# Nanobody variants against a Catellatospora anti-sigma factor antagonist

The target is an anti-sigma factor antagonist from Catellatospora, or possibly one domain of that protein. The site considered here is a largely hydrophobic surface of helices and adjoining loops, with some polar and charged side chains.

Target sequence: MAVASVDVHGDDPREAVVAVSGEIDLAVREDLLNTLHHAIHATAATAVVVDLSRVTFMDSTGLHVLLTSHKSALGSGVGFSVVGATGLVHRLLAVTGMLGLLTGETDTGEHADADLSPTADRPSTAARRRSDPPAGDV

The binder is a 118-residue nanobody (VHH) with this starting sequence: EVQLVESGGGLVQAGGSLRLSCAASGFTVGDYWMGWYRQAPGKQRVVVASILTDGLPLYPDSVKGRFTISRDNAKNTVYLQMNSLKPEDTAVYYCAKPDQRTFEPDHWGQGTQVTVSS

Here is the predicted structure of the unmutated complex.
Amino acid sequence: MAVASVDVHGDDPREAVVAVSGEIDLAVREDLLNTLHHAIHATAATAVVVDLSRVTFMDSTGLHVLLTSHKSALGSGVGFSVVGATGLVHRLLAVTGMLGLLTGETDTGEHADADLSPTADRPSTAARRRSDPPAGDV
Amino acid sequence: EVQLVESGGGLVQAGGSLRLSCAASGFTVGDYWMGWYRQAPGKQRVVVASILTDGLPLYPDSVKGRFTISRDNAKNTVYLQMNSLKPEDTAVYYCAKPDQRTFEPDHWGQGTQVTVSS
């Protein structure tokens, strides 16, 4: 079972980079939330960047933390963005309609709210036509 | 077996309100993030609301402030309250359960038609 680690670093003191690795679930929720809150409110940074490039999985708990932190940063005039989301993490942002808000990416071709058409190229996952597998790690 | 049954659609004048229901069976709605989606004629199906497992609701800007997603775990049902409806909200509305590994919606209801007249 991978445990997510959260590190704060950055080359620019006006930009706090919060790098996350592993899986983001309930076990790391409090640590991640506290780290982002600190970066937003207790440093001199005017922007917080959450680097998800080493994150292999994120559930709705992680998404909730990111959205809560985004709202807090907006209220404090601090920039907040997510970078490096790939694979299933990127898909979670896209299918929930939060990709533009969190990453600044804008889909061309009317996909601003995420394209969830059943005719999209999803079905390489035909083995997933049943209940979800058990959560294996929390 | 997983089933989702939408209801509550209908014809309403602009500025009006409707409440959609999505009754689920074969799984517990609180164990999954759930979504409402809509498909207007000639358009792709798009998300209009999601509710995360911890209850956080999410909305794209096109409906934010007008739509409210909620759930009742005791009834195993998800709701979409739609206020200040506009003609552009006219669509078939679907609820969906995601595949937790791929996050693609893997079970859909049959849909309920919402028609907003000027």
């Amino acid at each position: 079972m991978a445990v997510a680690s959260v590190d704060v670093h950055g080359d620019d003191p006006r930009e706090a980079v919060v790098a996350v690795s592993g899986e983001i679930d309930l076990a790391v929720r409090e640590d991640l939330l506290n780290t982002l809150h600190h970066a937003i409110h207790a440093t001199a940074a005017t922007a917080v960047v959450v680097d998800l490039s080493r994150v292999t999985f994120m559930d709705s708990t992680g998404l909730h933390v990111l959205l809560t932190s985004h709202k807090s940063a907006l209220g404090s005039g601090v920039g907040f963005s997510v970078v490096g989301a790939t694979g299933l993490v990127h898909r979670l942002l896209a299918v929930t309609g939060m990709l533009g808000l969190l990453t600044g990416e804008t889909d061309t071709g009317e996909h601003a709210d995420a394209d969830l058409s059943p005719t999209a190229d999803r079905p390489s996952t035909a083995a997933r036509r049943r209940s979800d597998p058990p959560a294996g790690d929390v | 077996e997983v089933q989702l049954v939408e209801s509550g659609g209908g014809l309403v004048q602009a500025g009006g309100s409707l409440r959609l229901s999505c009754a689920a069976s074969g799984f517990t709605v609180g164990d999954y993030w759930m979504g409402w989606y809509r498909q207007a004629p000639g358009k792709q199906r798009v998300v209009v609301a999601s509710i995360l497992t911890d209850g956080l609701p999410l909305y794209p800007d096109s409906v934010k402030g007008r739509f409210t997603i909620s759930r009742d775990n005791a009834k195993n049902t998800v709701y979409l309250q739609m206020n200040s409806l506009k003609p552009e909200d006219t669509a078939v509305y679907y609820c969906a359960k995601p595949d937790q590994r791929t996050f693609e919606p893997d079970h859909w209801g049959q849909g309920t038609q919402v028609t907003v007249s000027s």

All structures and effects on binding described here are computed, and none has been measured. Residues are numbered sequentially along each chain, not by an antibody scheme, and edits always refer to the binder. Each mutant is made from and compared with the reference, meaning the best design so far. The first reference is the starting design, which cannot be placed on the target with confidence.

1. L52Q replaces a CDR2 leucine, whose contacts are unknown at this stage, with a polar amide. The edit likely makes the binder neither tighter nor looser and is not kept. The mutant has no reliable pose either, so the comparison says little about what this position needs.

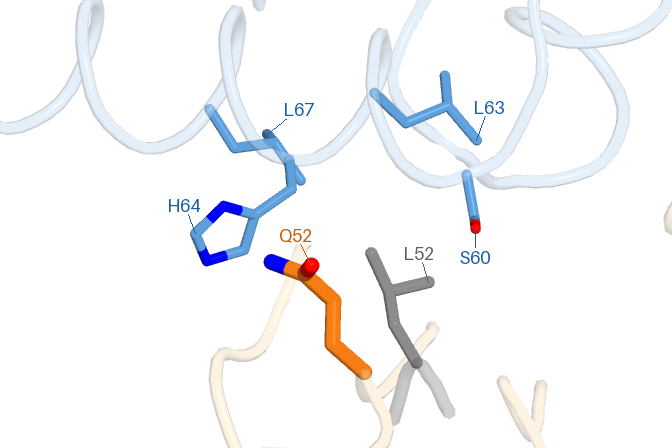
L52Q with target S60, L63, H64 and L67, showing the old side chain in gray, the new one in orange and target residues in blue. Each close-up shows one of several predicted models, with close polar atoms joined by dashes; the discussion ignores those that don't recur across predictions.

2. D54S exchanges a CDR2 aspartate, also without known partners, for a smaller, neutral serine. This variant is predicted to bind worse, and D54 stays. The carboxylate may make a useful polar interaction, but neither design is placed well enough to show one.

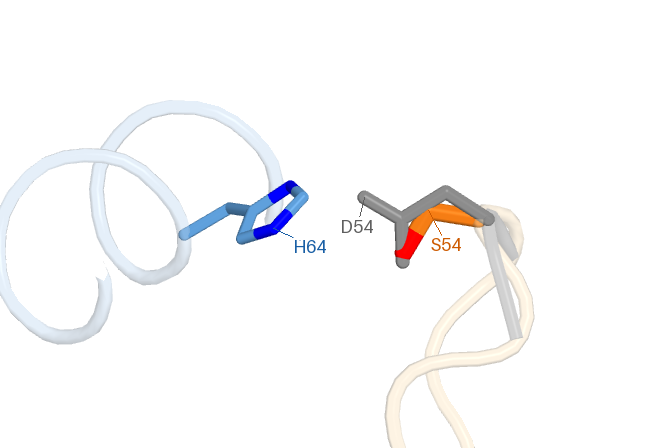
D54S beside target H64, with the old binder laid onto the new pose.

3. H107E puts an acid at the end of CDR3, in place of a histidine with no assignable contacts. Predicted target engagement improves, and this mutant becomes the reference. The binder now has a defined pose, yet E107 makes no lasting contact with the target, so direct contacts do not explain the gain.

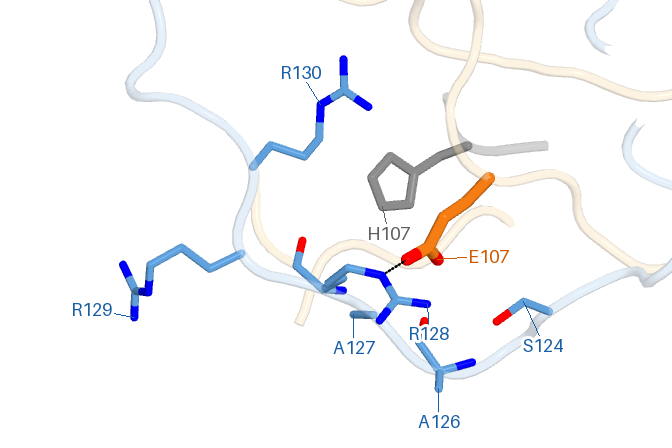
H107E with target S124 and A126 through R130.

4. W33F+L52N+F103Y edits all three CDRs. In CDR1, W33 rests on target L92 and T96; in CDR2, L52 grazes target S60 and H64; and in CDR3, F103 packs against target F57, L88, R91 and L92. The variant is expected to lose affinity and is dropped. Its placement is uncertain, and the loss cannot be assigned to any one edit.

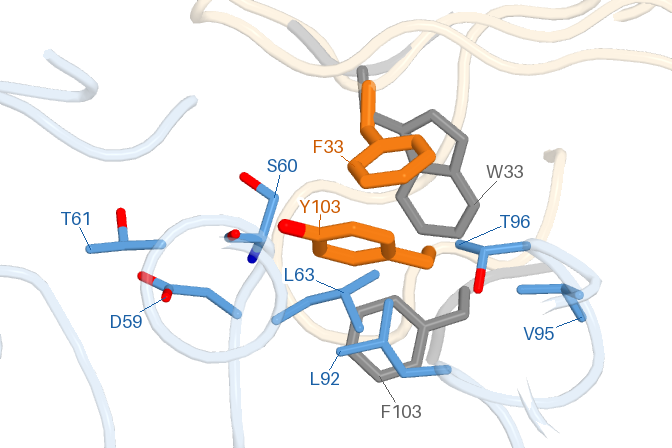
F103Y and W33F laid onto the earlier pose, with target residues including S60, L92, V95 and T96.

5. S50L+Y59H+Q100W changes three residues that touch the target only lightly. In CDR2, S50 brushes target V95 and T96 and Y59 brushes target G97 and M98, while Q100 in CDR3 just reaches target F57. Together the edits likely make a far looser binder, and the reference stands. No dependable pose remains. Added bulk at binder position 50 or 100 could crowd the interface, though this mutant does not separate the causes.

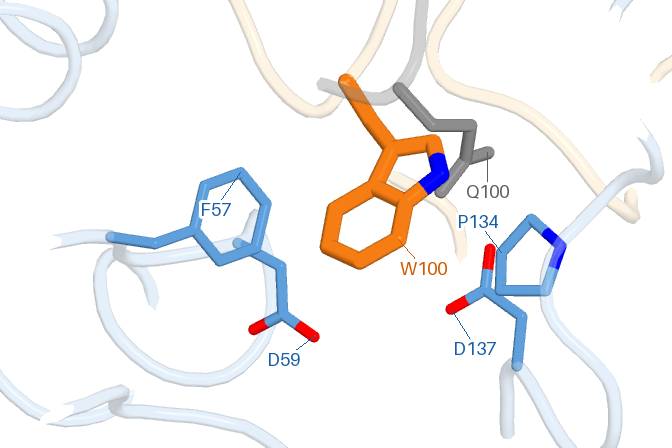
Q100W laid onto the earlier pose, with target F57, D59, P134 and D137.

6. D99L puts a hydrophobic side chain in place of a CDR3 aspartate that has no persistent target contact. The prediction is that it binds worse, so D99 is retained. The pose becomes uncertain. Lost contacts cannot account for this, but the aspartate may help shape the loop.

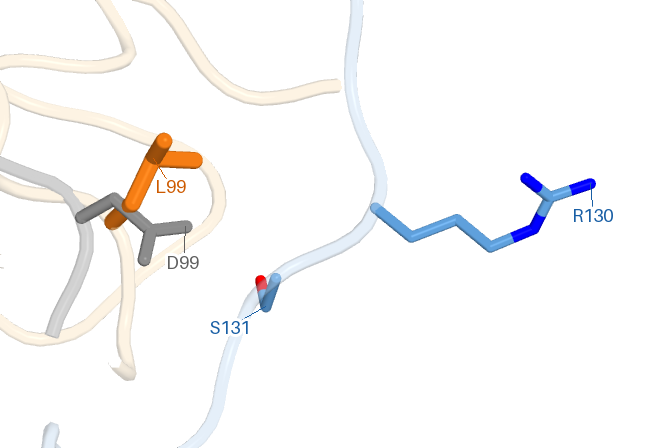
D99L with target R130 and S131.

7. L52Y introduces an aromatic ring where the CDR2 leucine skims target S60 and H64. Modelled engagement is reduced, and the edit is set aside. The mutant cannot be placed reliably, possibly because the ring is too large for the space beside these target residues.

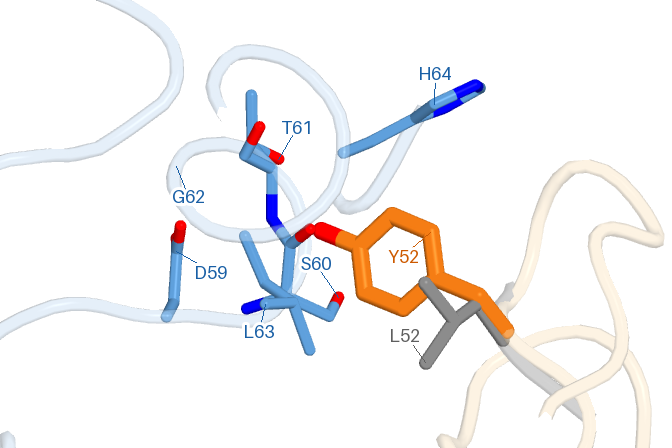
L52Y laid onto the earlier pose, with target D59 through H64.

8. F103Y adds a hydroxyl to the CDR3 ring that lies against target F57, L88, R91 and L92. The variant is expected to keep about the same affinity, and the reference is unchanged. In a shifted pose, Y103 hydrogen-bonds to the backbone of target M58 and still packs against target L88, R91 and L92, but no longer F57. The new bond and the lost packing may roughly cancel.

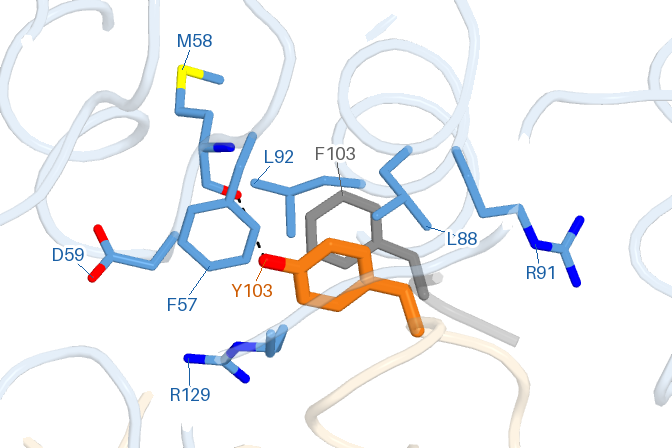
F103Y with target residues including F57, M58, L88, R91 and L92.

9. S50A+F103L+D106S shrinks three side chains. S50 lightly touches target V95 and T96, F103 sits against target F57, L88, R91 and L92, and D106 in CDR3 has no stable target partner. The combination likely makes the binder much looser and is discarded. It has no trustworthy pose. Losing the aromatic ring is a plausible cause, but either of the other edits could contribute.

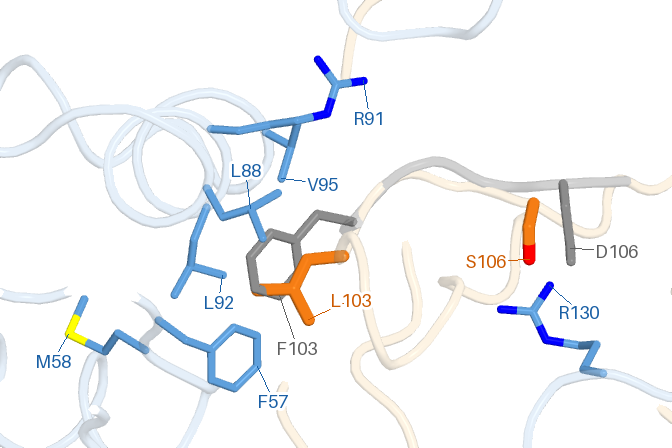
F103L and D106S laid onto the earlier pose, with target residues including F57, L88, R91, L92 and R130.

10. L52V shortens the CDR2 leucine that grazes target S60 and H64. This variant is computed to bind worse, and L52 remains. Its placement is unresolved. Since glutamine was neutral in the starting design while tyrosine and valine both lose ground here, shape may matter more than hydrophobicity alone.

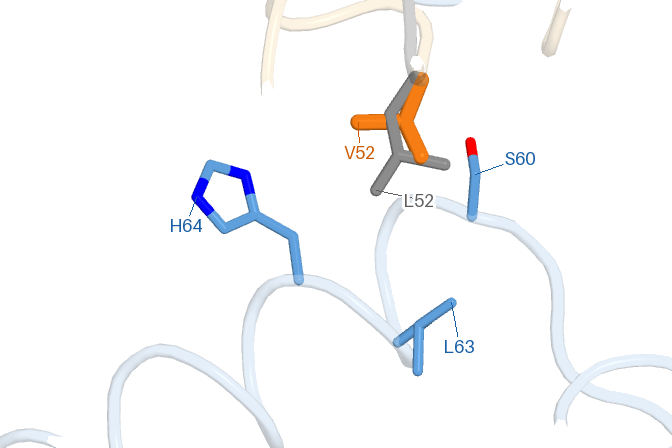
L52V laid onto the earlier pose, with target S60, L63 and H64.

11. S50R puts a long, positively charged side chain where the CDR2 serine just meets target V95 and T96. Predicted engagement falls, so the reference keeps S50. The model gives no firm pose. Arginine is probably hard to accommodate against this uncharged patch, in both size and charge.

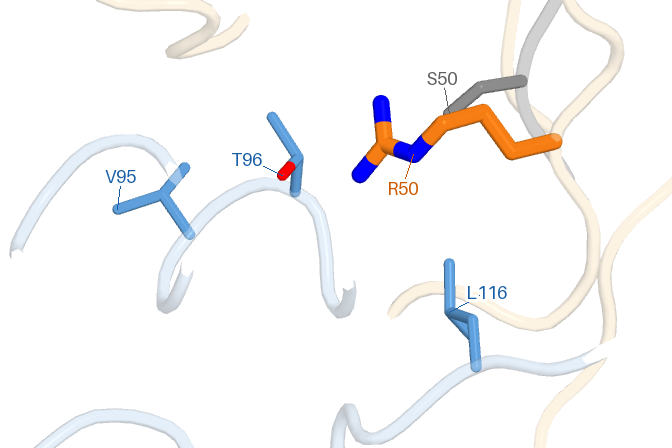
S50R with target V95, T96 and L116.

12. E107Q removes the charge from the CDR3 glutamate, which has no lasting target contact. The variant is expected to match the affinity of the reference, and E107 stays. The pose shifts, and Q107 also lacks a steady partner. This suggests that the gain in mutant 3 does not depend on negative charge and may come from replacing histidine.

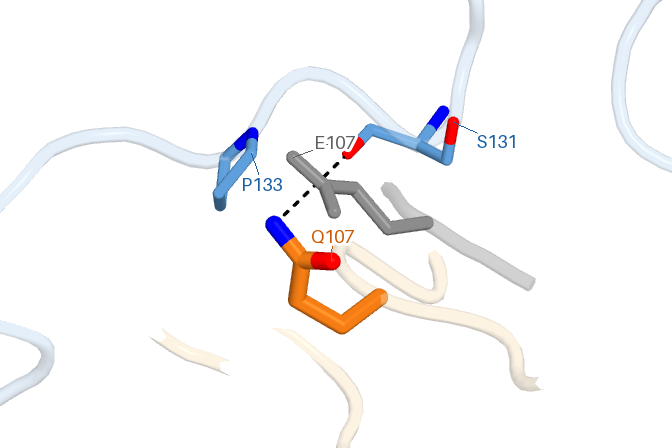
E107Q with target S131 and P133, with the old binder laid onto the new pose.

13. W33F, this time alone, reduces the size of the CDR1 aromatic that rests on target L92 and T96. It likely makes a far tighter binder, which becomes the reference. The pose shifts, and F33 packs against target L92, V95 and T96. The binder's framework Y37 gains a hydrogen bond to the backbone of target V95, and its S50 now packs against target T96. The smaller ring seems to let this face of the nanobody settle closer. In mutant 4, the accompanying edits apparently masked that benefit.

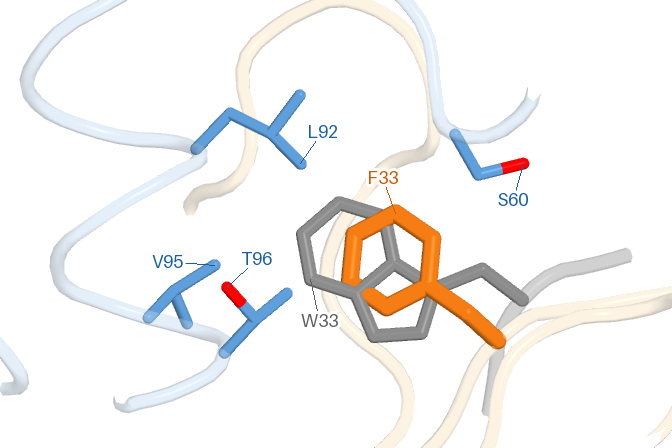
W33F with target S60, L92, V95 and T96.

14. P98I replaces a CDR3 proline that lies against target V95. This variant is predicted to bind better and is carried forward. I98 keeps that contact as the pose shifts, and binder P105 joins it on target V95. Binder F33 gains target S60 but leaves target V95 and T96, and binder V47 loses target T96. With contacts both gained and lost, the cause is uncertain, but fuller hydrophobic cover of target V95 or a less constrained loop backbone could help.

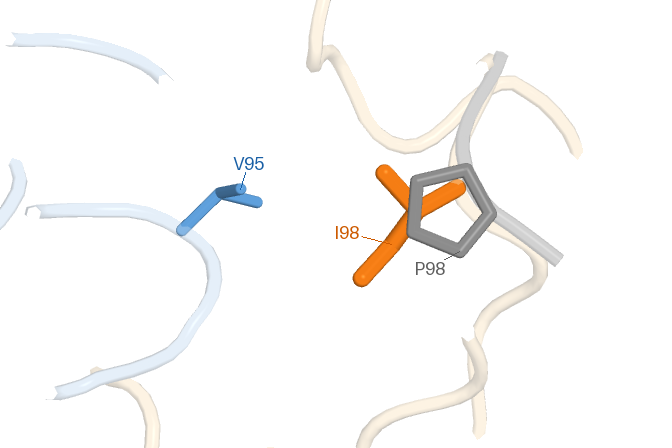
P98I with target V95.

15. L58M+F103L+E104Y alters three packing residues. L58 in CDR2 contacts target L67, T96 and M98. In CDR3, F103 contacts target F57, M58, L88, R91 and L92, and E104 lies along target R91. Computed engagement is reduced, and none of the edits is kept. In the shifted pose, binder M58 adds target L63, and Y104 adds target D115 through P118. L103 makes a backbone hydrogen bond to target R91 but loses target F57 and M58. The added contacts may not repay the loss of the ring at 103 or of the acid beside target R91.

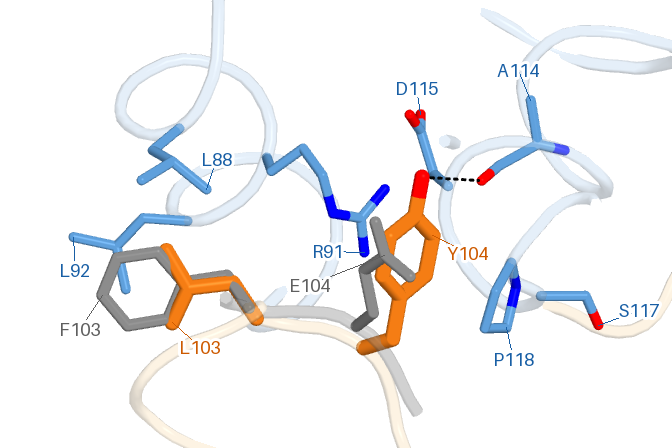
F103L and E104Y with target residues including L88, R91, L92, D115, S117 and P118.

16. L52I+I98L+F103Y makes three conservative changes. L52 lightly touches target L63, H64 and T96, I98 rests on target V95, and F103 spans target F57, M58, L88, R91 and L92. The variant is expected to lose affinity, and the reference holds. The pose moves, with I52 grazing target S60 and L63, L98 staying on target V95, and binder V47 regaining target T96. Y103 hydrogen-bonds to the backbone of target M58 but packs only against target L92. That thinner packing may be responsible, as may branching next to the backbone at position 52, which isoleucine shares with valine.

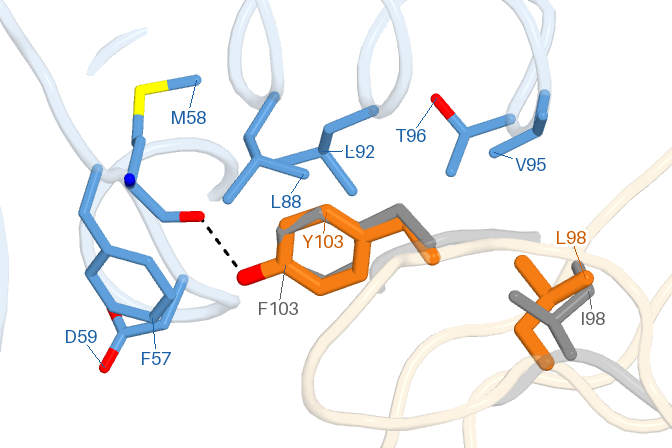
F103Y and I98L with target residues including F57, M58, L88, L92 and V95.

17. R101L removes the charge of a CDR3 arginine that only brushes target L88 and P134. It likely leaves binding about as tight as before and is not adopted. L101 still grazes target L88. As the pose shifts, the binder's framework R45 forms a salt bridge with target D121, and its F103 loses target F57. These changes may offset each other.

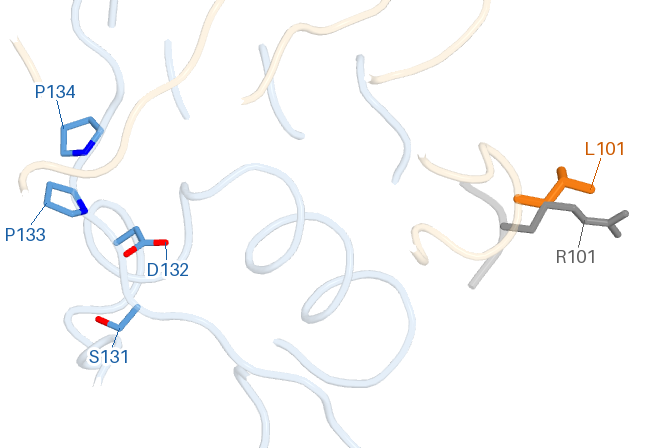
R101L with target S131 through P134.

18. Y59I+Q100M+F103Y combines a CDR2 edit with two in CDR3. Y59 skims target G97 and M98, Q100 now has no steady contact, and F103 packs against target F57, M58, L88, R91 and L92. Predicted engagement improves, and the mutant becomes the reference. After a shift in pose, I59 just touches target M98, and M100 has no lasting partner. Y103 hydrogen-bonds to the backbone of target M58 while packing against target L88, R91 and L92. Those same contacts brought no gain in mutant 8, on an earlier reference, so the credit belongs to the combination.

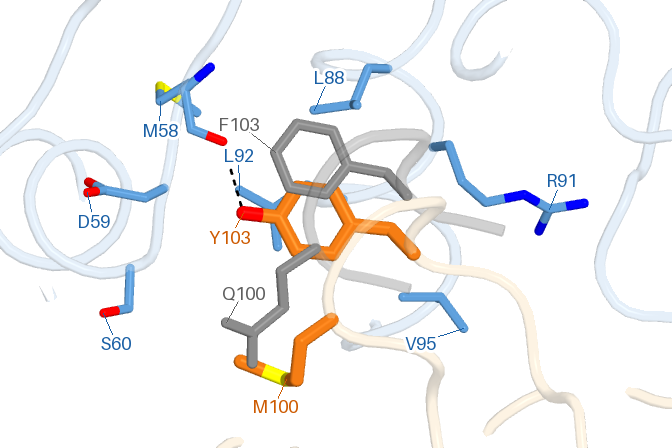
F103Y and Q100M with target residues including M58, L88, R91, L92 and V95.

The best design overall is mutant 18, which carries W33F+Y59I+P98I+Q100M+F103Y+H107E relative to the start. It is predicted to bind far better than the starting design, and its interface is modelled with confidence.

Final sequence: EVQLVESGGGLVQAGGSLRLSCAASGFTVGDYFMGWYRQAPGKQRVVVASILTDGLPLIPDSVKGRFTISRDNAKNTVYLQMNSLKPEDTAVYYCAKIDMRTYEPDEWGQGTQVTVSS

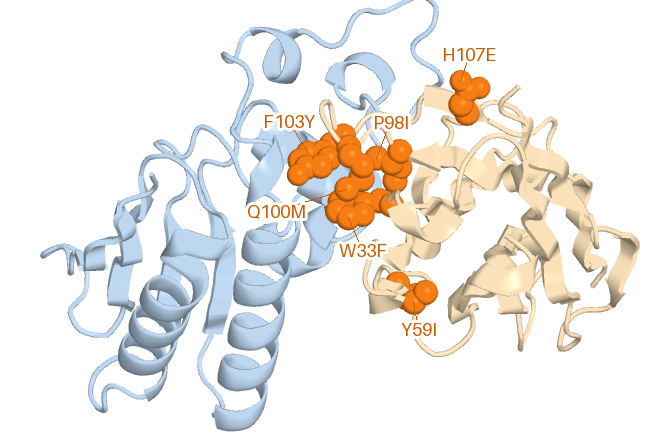
The whole final complex, with the target in pale blue, the binder in pale orange and the side chains that differ from the start as orange spheres.

Against this target, the predictions favor closely fitted hydrophobic side chains along the helix that carries target L88, R91, L92, V95 and T96. At binder position 33, phenylalanine is strongly preferred to tryptophan and ends up against target S60 and L92. At 98, isoleucine is preferred to proline and covers target V95 together with binder P105. Position 103 does best with an aromatic ring, either phenylalanine or tyrosine, against target L88, R91 and L92. Binder L52 and L58 extend the hydrophobic surface to target L63, L67 and M98.

The favored polar contacts mostly go to the target backbone, with binder Y37, S50 and Y103 bonding to target V95, T96 and M58 respectively. Binder D54 adds a hydrogen bond to target H64. Away from direct contact, the predictions favor glutamate or glutamine at binder position 107 and aspartate over leucine at 99. Binder I59 and M100 are supported only together with Y103.

The single edits to avoid, by these predictions, are S50R, L52Y, L52V, D54S and D99L. F103L is also suspect, although it appears only in combinations. A wider footprint does not by itself improve predicted binding, and the largest gain from a single edit comes with a smaller side chain that appears to let its neighbors reach the target.